# Side-chain swaps in a minibinder against a NUDIX protein

The target is a NUDIX domain-containing protein from Fodinibius.

Target sequence: MNADVSAFSHQLRTRVCGLLVQPDAILLIQLHSPVTDKLLWMPPGGGIEFGETMEECLKREFHEETNLEIEVGELVHINELVSPPFHALEFYFEVSKKRGQKELGSDPELGSDKQLLKDLRWIPFSELDRIPWAPQSLEDKLKNWGQRDTYPIFTGS

Starting binder sequence: SEAERARQRRRRALDKALAVAVYLRNDVERENAGGMTPEAEREHAILEGIIAFFEKKIAKVDAE

Backbone model:
């Protein structure tokens, strides 16, 4: 146990995600979470790669996952997840749709039965307590969107 | 004014984002004091980019 965790401990992952918000709903993507080993809804986004800015990463990941072209707005939230063997630092930006129609993305190198992305939906804020979603630390900001800048920017778990 | 208070809240949020990125960049350095693996170098370079991004955002807010 300790040897296996020790071999992979201290691997920090940095991710950017986009909050595409309508008055009563947010766009979430469903995927199989390696952390929980269950299906989980979350804002579209992904890991920052060497050589790209946070904005470039977010536009790329959002388009890959949703077929939407977005504009990147202000930083809304930072979440740190420390749950061995996982350590993630996640940045959540407000985004707005520039063009396109939402469509669930796929990895063309994987077969349909091996796709990690399962669904893409507008999720009403009223339904968030009825689905498994992350990061839960965003809940107050989502439910009070007009006053989001009055809540703490950083949360850790 | 409310506009100035909102600007100060944004400024403080960016300060916190920068501080977190710096802390984690330093943690990568500390954990790899004997030498960086290619993966740690990649993580470090990404954190340097995040730091620069927030430094630029802060400068922009300060110029408002």
């Amino acid at each position: 146990m300790n040897a296996d965790v020790s071999a992979f401990s201290h691997q920090l992952r940095t991710r950017v995600c986009g909050l595409l918000v309508q008055p009563d709903a947010i766009l979430l993507i469903q995927l199989h979470s390696p952390v929980t080993d269950k299906l989980l809804w979350m804002p579209p986004g992904g890991g920052i790669e060497f050589g790209e800015t946070m904005e470039e990463c977010l536009k790329r990941e959002f388009h890959e996952e949703t077929n939407l072209e977005i504009e990147v707005g202000e930083l809304v939230h930072i979440n740190e997840l420390v749950s061995p063997p996982f350590h993630a630092l996640e940045f959540y930006f407000e985004v707005s749709k520039k063009r396109g129609q939402k469509e669930l993305g796929s990895d063309p190198e994987l077969g349909s039965d091996k796709q990690l992305l399962k669904d893409l939906r507008w999720i009403p804020f009223s339904e968030l307590d009825r689905i498994p979603w992350a990061p839960q630390s965003l809940e107050d900001k989502l439910k009070n969107w007009g006053q989001r800048d009055t809540y703490p920017i950083f949360t850790g778990s | 004014s409310e506009a100035e208070r909102a600007r100060q809240r944004r400024r403080r949020a960016l300060d916190k984002a920068l501080a977190v990125a710096v802390y984690l960049r330093n943690d990568v350095e500390r954990e790899n004091a004997g030498g960086m693996t290619p993966e740690a170098e990649r993580e470090h370079a990404i954190l340097e980019g995040i730091i620069a991004f927030f430094e630029k955002k802060i400068a922009k807010v300060d110029a408002e």

No experiment stands behind these structures or binding outcomes; all are computed predictions.

## 1. Binder positions 16 and 53

After swapping K to L at position 16 and F to W at position 53, does the binder attach better than before?

Prediction: No, far less well. In the starting binder, K16 lies against target I153 and F154, and F53 against target M54 and F93. The mutant cannot be placed reliably, and this pairing does not separate the two swaps. The start remains the running best.

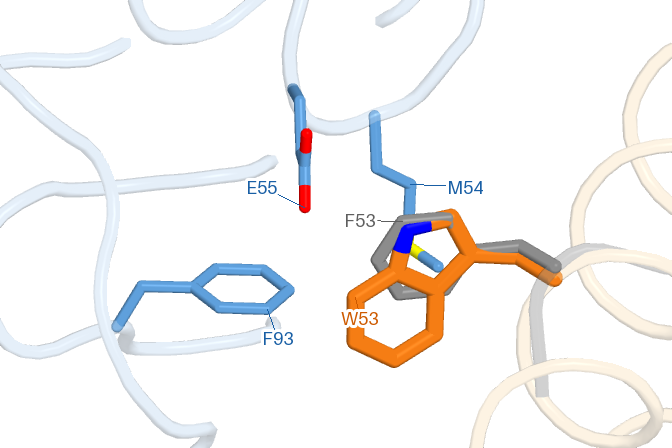
F to W at position 53 near target M54, E55 and F93, with the old side chain gray, the new one orange and target residues blue. Dashes in these pictures mark polar contacts in a single prediction; the text goes by what most predictions agree on, which may be fewer bonds.

## 2. Binder positions 16 and 46

Would a mutant with K to R at position 16 and I to E at position 46 bind more weakly than the running best, or more strongly?

Prediction: Much more weakly, most likely. R keeps the positive charge at 16, whereas E puts an acid where binder I46 meets target I48 and E49. Repulsion from E49 is plausible, but with two swaps and no dependable structure, the cause stays open.

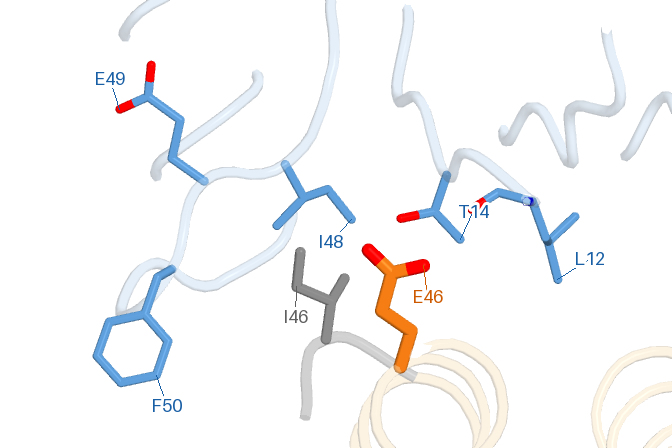
I to E at position 46, with target I48, E49 and F50.

## 3. Binder position 53

Is F to W at position 53, on its own, an improvement over the running best?

Prediction: No, it is a step backward. The bulkier W may fit poorly against target M54 and F93, though its placement is uncertain. The loss is smaller than in mutant 1, suggesting that L at binder position 16 adds a cost in that pairing.

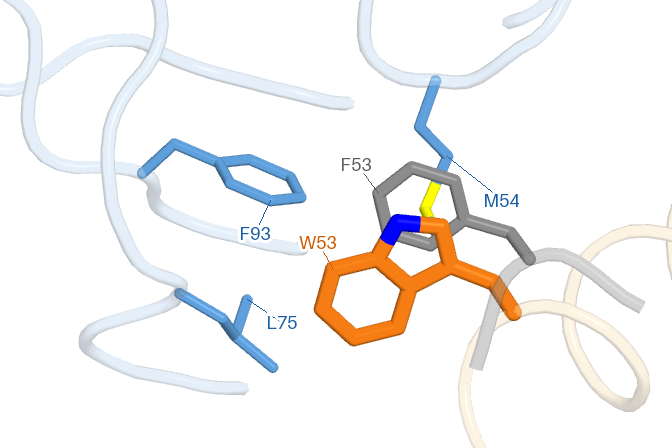
F to W at position 53, with target M54, L75 and F93.

## 4. Binder position 20

Can you say whether V to F at position 20 makes the binder attach better?

Prediction: No, it attaches far less well. Binder V20 rests on target L89 and F154, and the mutant finds no convincing bound arrangement. Both side chains are hydrophobic, so the likely trouble is a large ring in a space suited to something compact.

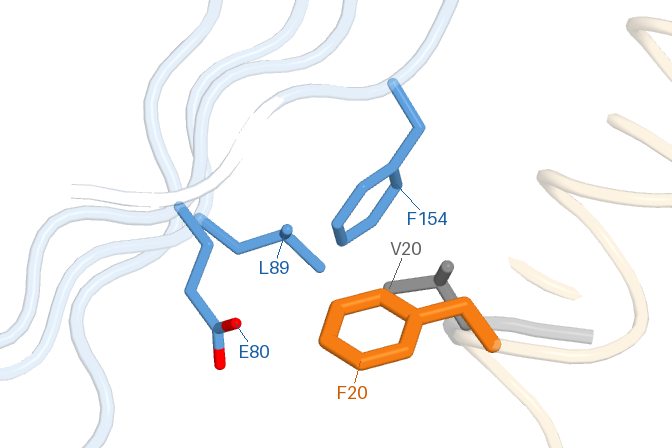
V to F at position 20, with target E80, L89 and F154.

## 5. Binder position 46

Would I to K at position 46 make binding weaker or stronger?

Prediction: Far weaker, most likely. K might seem a good partner for target E49, yet the model cannot settle on a complex. Binder I46 also touches target I48, so losing branched hydrophobic packing could explain both this result and that of mutant 2, which carries the opposite charge here.

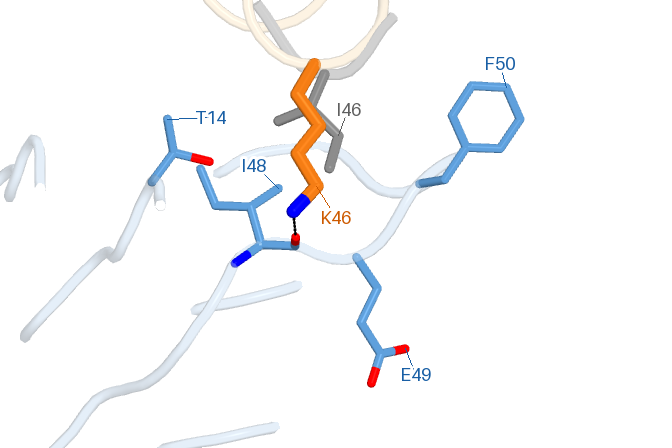
I to K at position 46, with target T14, I48, E49 and F50.

## 6. Binder position 17

Does A to V at position 17 improve on the running best?

Prediction: No, it is a large step backward. Binder A17 only grazes target L75 and I78, but light contact need not mean spare room. V may crowd the interface, and its branching suits a helix less well. No trustworthy structure emerges to decide between these ideas.

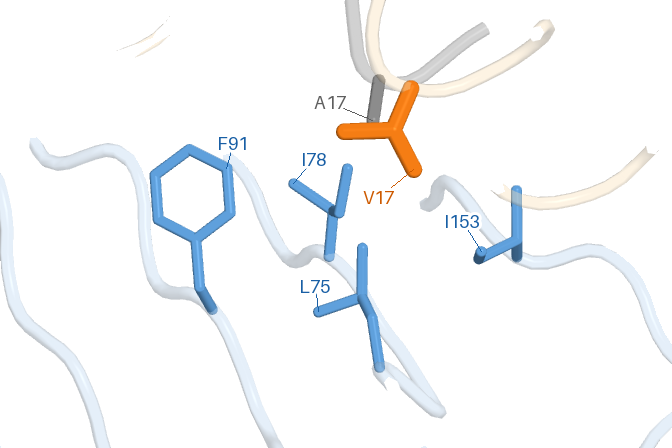
A to V at position 17, with target L75, I78, F91 and I153.

## 7. Binder position 13

With A to S at position 13, does the binder hold the target better?

Prediction: No, it holds less well. The methyl group of binder A13 sits against target I153. The mutant's docking is uncertain, but a hydroxyl beside that hydrophobic side chain may give up water without gaining a hydrogen bond.

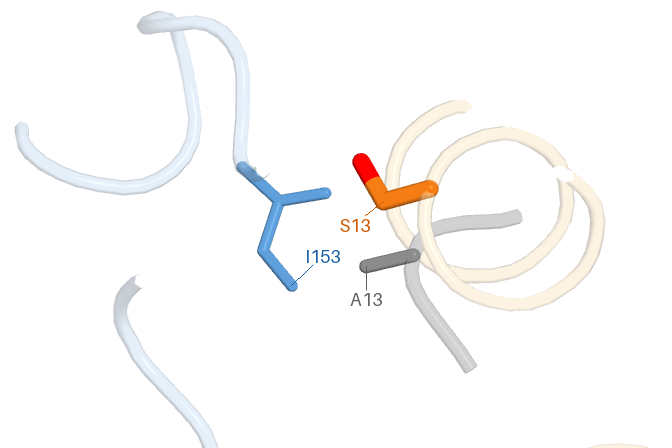
A to S at position 13, with target I153.

## 8. Binder position 42

Should we expect weaker or stronger binding from R to L at position 42?

Prediction: Much weaker, most likely. Binder R42 makes only glancing contact with target F50, and the mutant has no reliable placement. The contacts do not explain so large a loss.

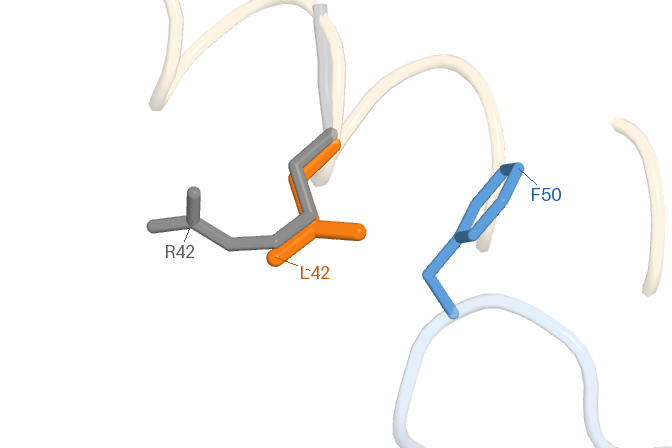
R to L at position 42 near target F50, with the mutant laid onto the earlier design's pose.

## 9. Binder position 9

Is the mutant with R to Q at position 9 an improvement?

Prediction: No, it is a long step backward. Binder R9 lies against target D149 and forms a salt bridge with it. Neutral Q cannot keep that charge pairing, which may be why no clear binding arrangement survives.

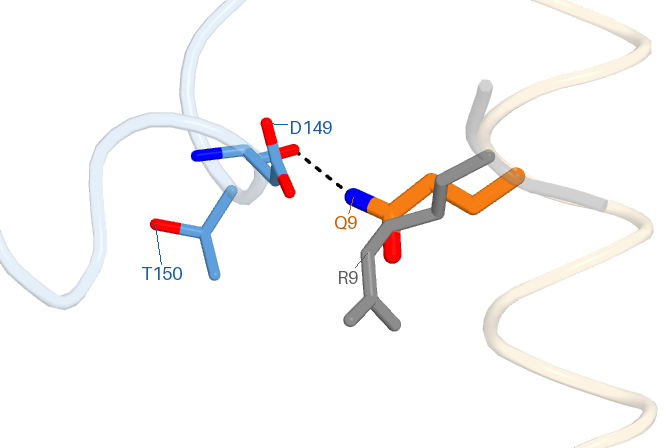
R to Q at position 9, with target D149 and T150.

## 10. Binder position 16

After K to V at position 16, does the binder attach better than before?

Prediction: Yes, it attaches better. Binder K16 touches target I153 and F154, while V16 keeps only I153. A short, uncharged side chain may suit this hydrophobic spot better than a long, charged one. Size probably matters too, given the result with L in mutant 1. This mutant becomes the running best.

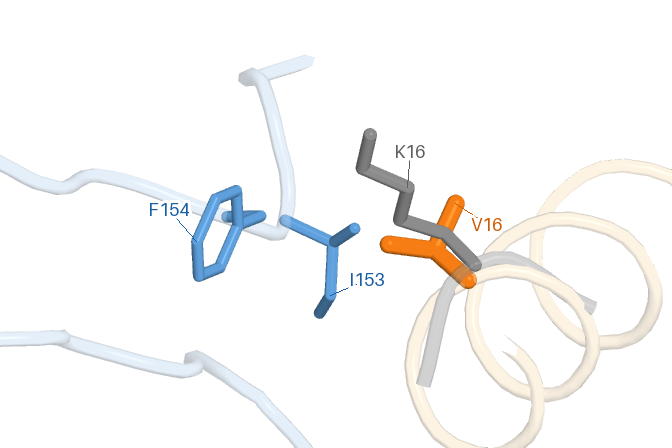
K to V at position 16, with target I153 and F154.

## 11. Binder position 45

Would adding A to G at position 45 give weaker binding than the running best, or stronger?

Prediction: Stronger, most likely. Binder A45 presses on target F50, whereas G45 hardly reaches it, and elsewhere binder N32 gains a hydrogen bond to target S9. G usually costs helix stability, but removing the methyl may let the binder settle more comfortably. The swap is carried forward.

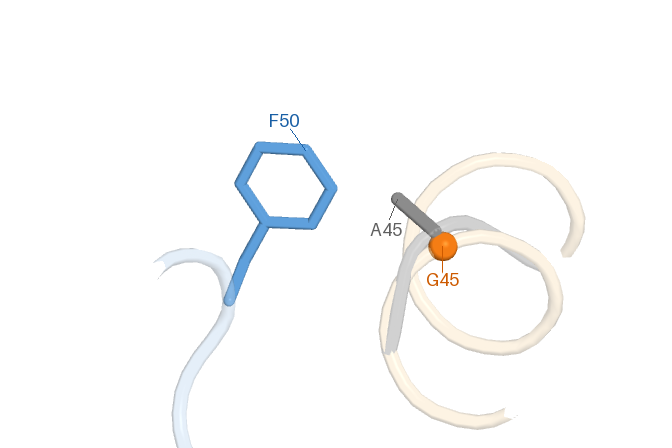
A to G at position 45, with target F50.

## 12. Binder position 17

Is A to M at position 17 an advance on the running best?

Prediction: No, it is a major setback. Binder A17 just brushes target L75 and I78, and with M the complex becomes uncertain. M is flexible and comfortable in helices, so its loss alongside that of V points to a shortage of space.

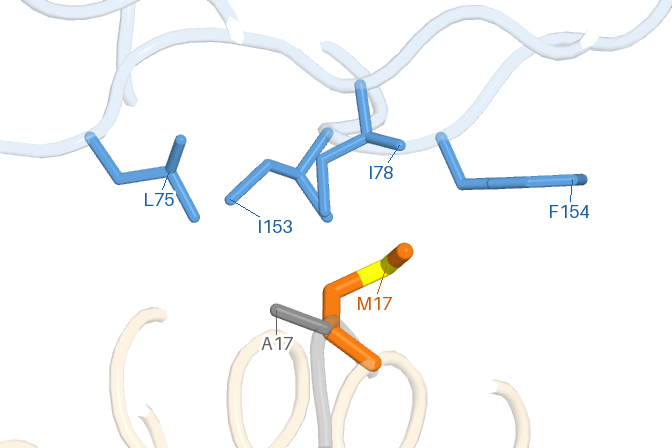
A to M at position 17, with target L75, I78, I153 and F154.

## 13. Binder position 39

Would you say the binder attaches better after E to Q at position 39?

Prediction: Yes, it does. Binder E39 contacts target Q11 in the starting design but has no steady partner in the running best. Q39 lies against Q11 and hydrogen bonds to the backbone of target H10, perhaps helped by an amide that can donate as well as accept. Binder R9 loses a contact with target T150, and binder N32 its bond to target S9, yet the swap is kept.

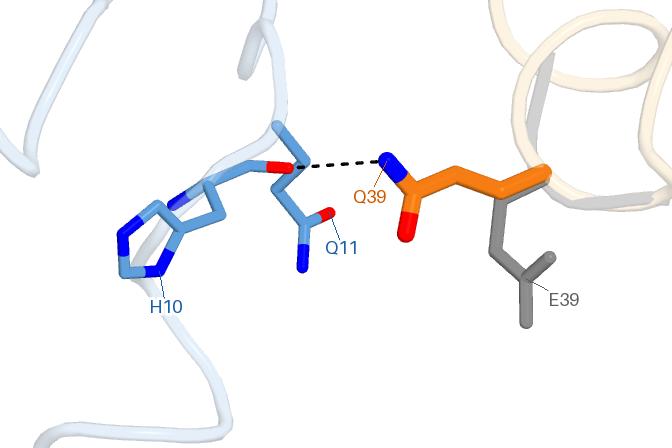
E to Q at position 39, with target H10 and Q11.

## 14. Binder position 53

Does F to I at position 53 leave binding weaker or stronger?

Prediction: Far weaker, most likely. The ring of binder F53 rests on target M54 and F93, and the mutant cannot be docked with confidence. Since larger W and smaller I both lose, this site seems to need the size and flat shape of F.

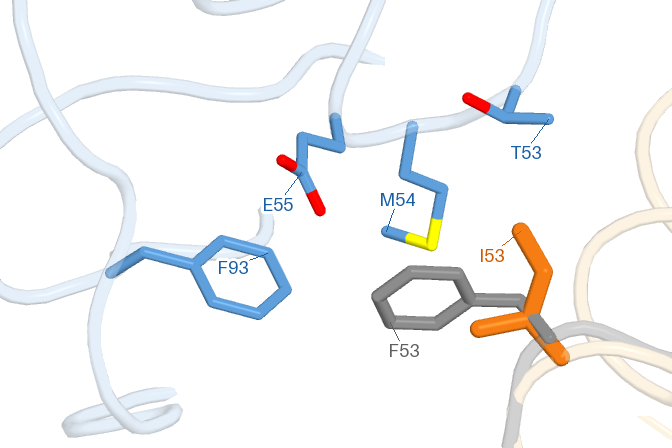
F to I at position 53 near target M54 and F93, with the mutant laid onto the earlier design's pose.

## 15. Binder position 54

Does F to Y at position 54 count as an improvement?

Prediction: No, it is a large step backward. Binder F54 nestles among target M54, L75, F91 and F93. Y adds only a hydroxyl, but burying it in this nonpolar cluster is probably costly. The mutant's structure is too uncertain to confirm that.

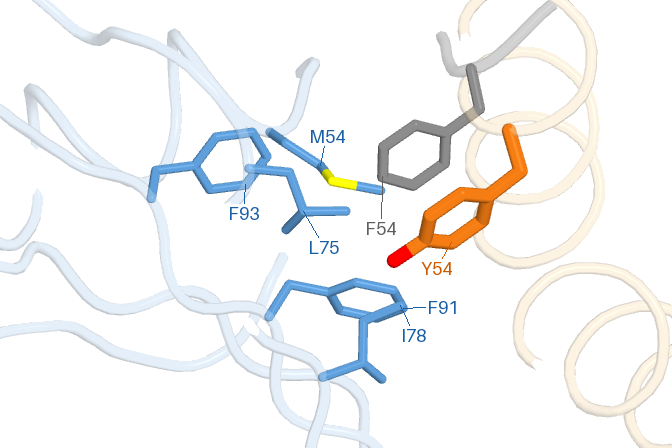
F to Y at position 54, with target M54, L75, F91 and F93.

## 16. Binder positions 23 and 24

With Y to R at position 23 and L to V at position 24, does the binder attach better?

Prediction: Yes, it attaches better. Binder Y23 has no lasting target contact, whereas R23 forms a salt bridge with target E80. Binder V24 touches target L12 and L89, just as L24 does. The bridge is a tempting explanation, but neither swap is tested alone, so neither can claim the gain. Both join the running best.

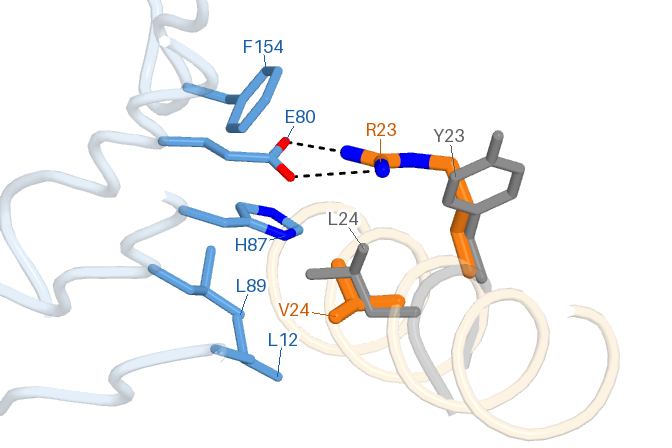
Y to R at position 23 and L to V at position 24, with target L12, E80 and L89.

## 17. Binder positions 16 and 46

Would V to H at position 16, together with I to Y at position 46, make binding weaker or stronger?

Prediction: Weaker, most likely. Binder H16 reaches target F154 in addition to I153, but binder A13 loses its contact with I153. Binder I46 spans target I48, E49 and F50, while Y46 keeps only E49. Lost hydrophobic packing may outweigh the new contact, though either swap could be responsible. Neither is kept.

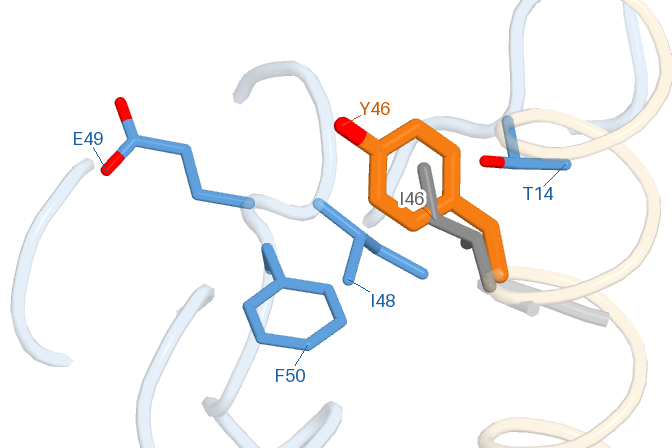
I to Y at position 46, with target T14, I48, E49 and F50.

## What the target wants from a binder

The overall best is mutant 16, predicted to bind far better than the start. It carries K to V at position 16, Y to R at position 23, L to V at position 24, E to Q at position 39 and A to G at position 45.

Final binder sequence: SEAERARQRRRRALDVALAVAVRVRNDVERENAGGMTPQAEREHGILEGIIAFFEKKIAKVDAE

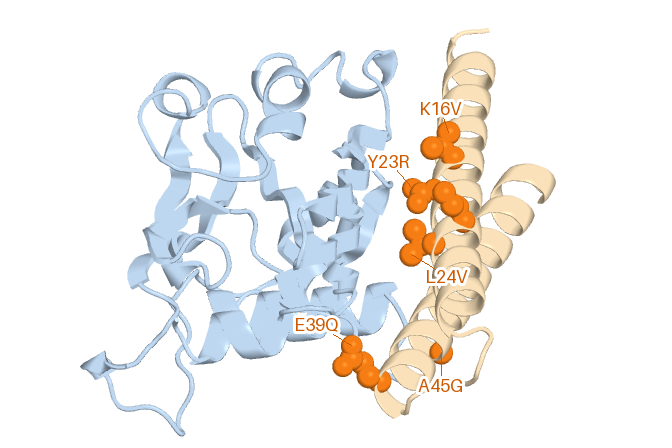
The whole final complex, with the target pale blue, the binder pale orange and side chains that differ from the start as orange spheres.

On the binder's first helix, the predictions favor compact nonpolar side chains: A13 and V16 against target I153, a small A17, V20 against target L89 and F154, and V24 against target L12 and L89. Positive charges flank this strip, with binder R9 pairing with target D149 and binder R23 with target E80. The gain from R23 and V24 is supported only as a pair.

On the second helix, they favor I46 across target I48, E49 and F50, and plain F rings at 53 and 54 against the patch around target M54 and F93. Binder L47 and I50 add hydrophobic packing, and binder E43 hydrogen bonds to the backbone of target L12, though none of these three is varied. G is preferred to A at 45, beside target F50, and Q to E at 39, beside target Q11.

The predictions argue against extra bulk at binder positions 17 and 20, hydroxyls at 13 and 54, charge at 46, W or I at 53, and giving up R9 or R42. Above all, they favor hydrophobic side chains sized to the space the target offers.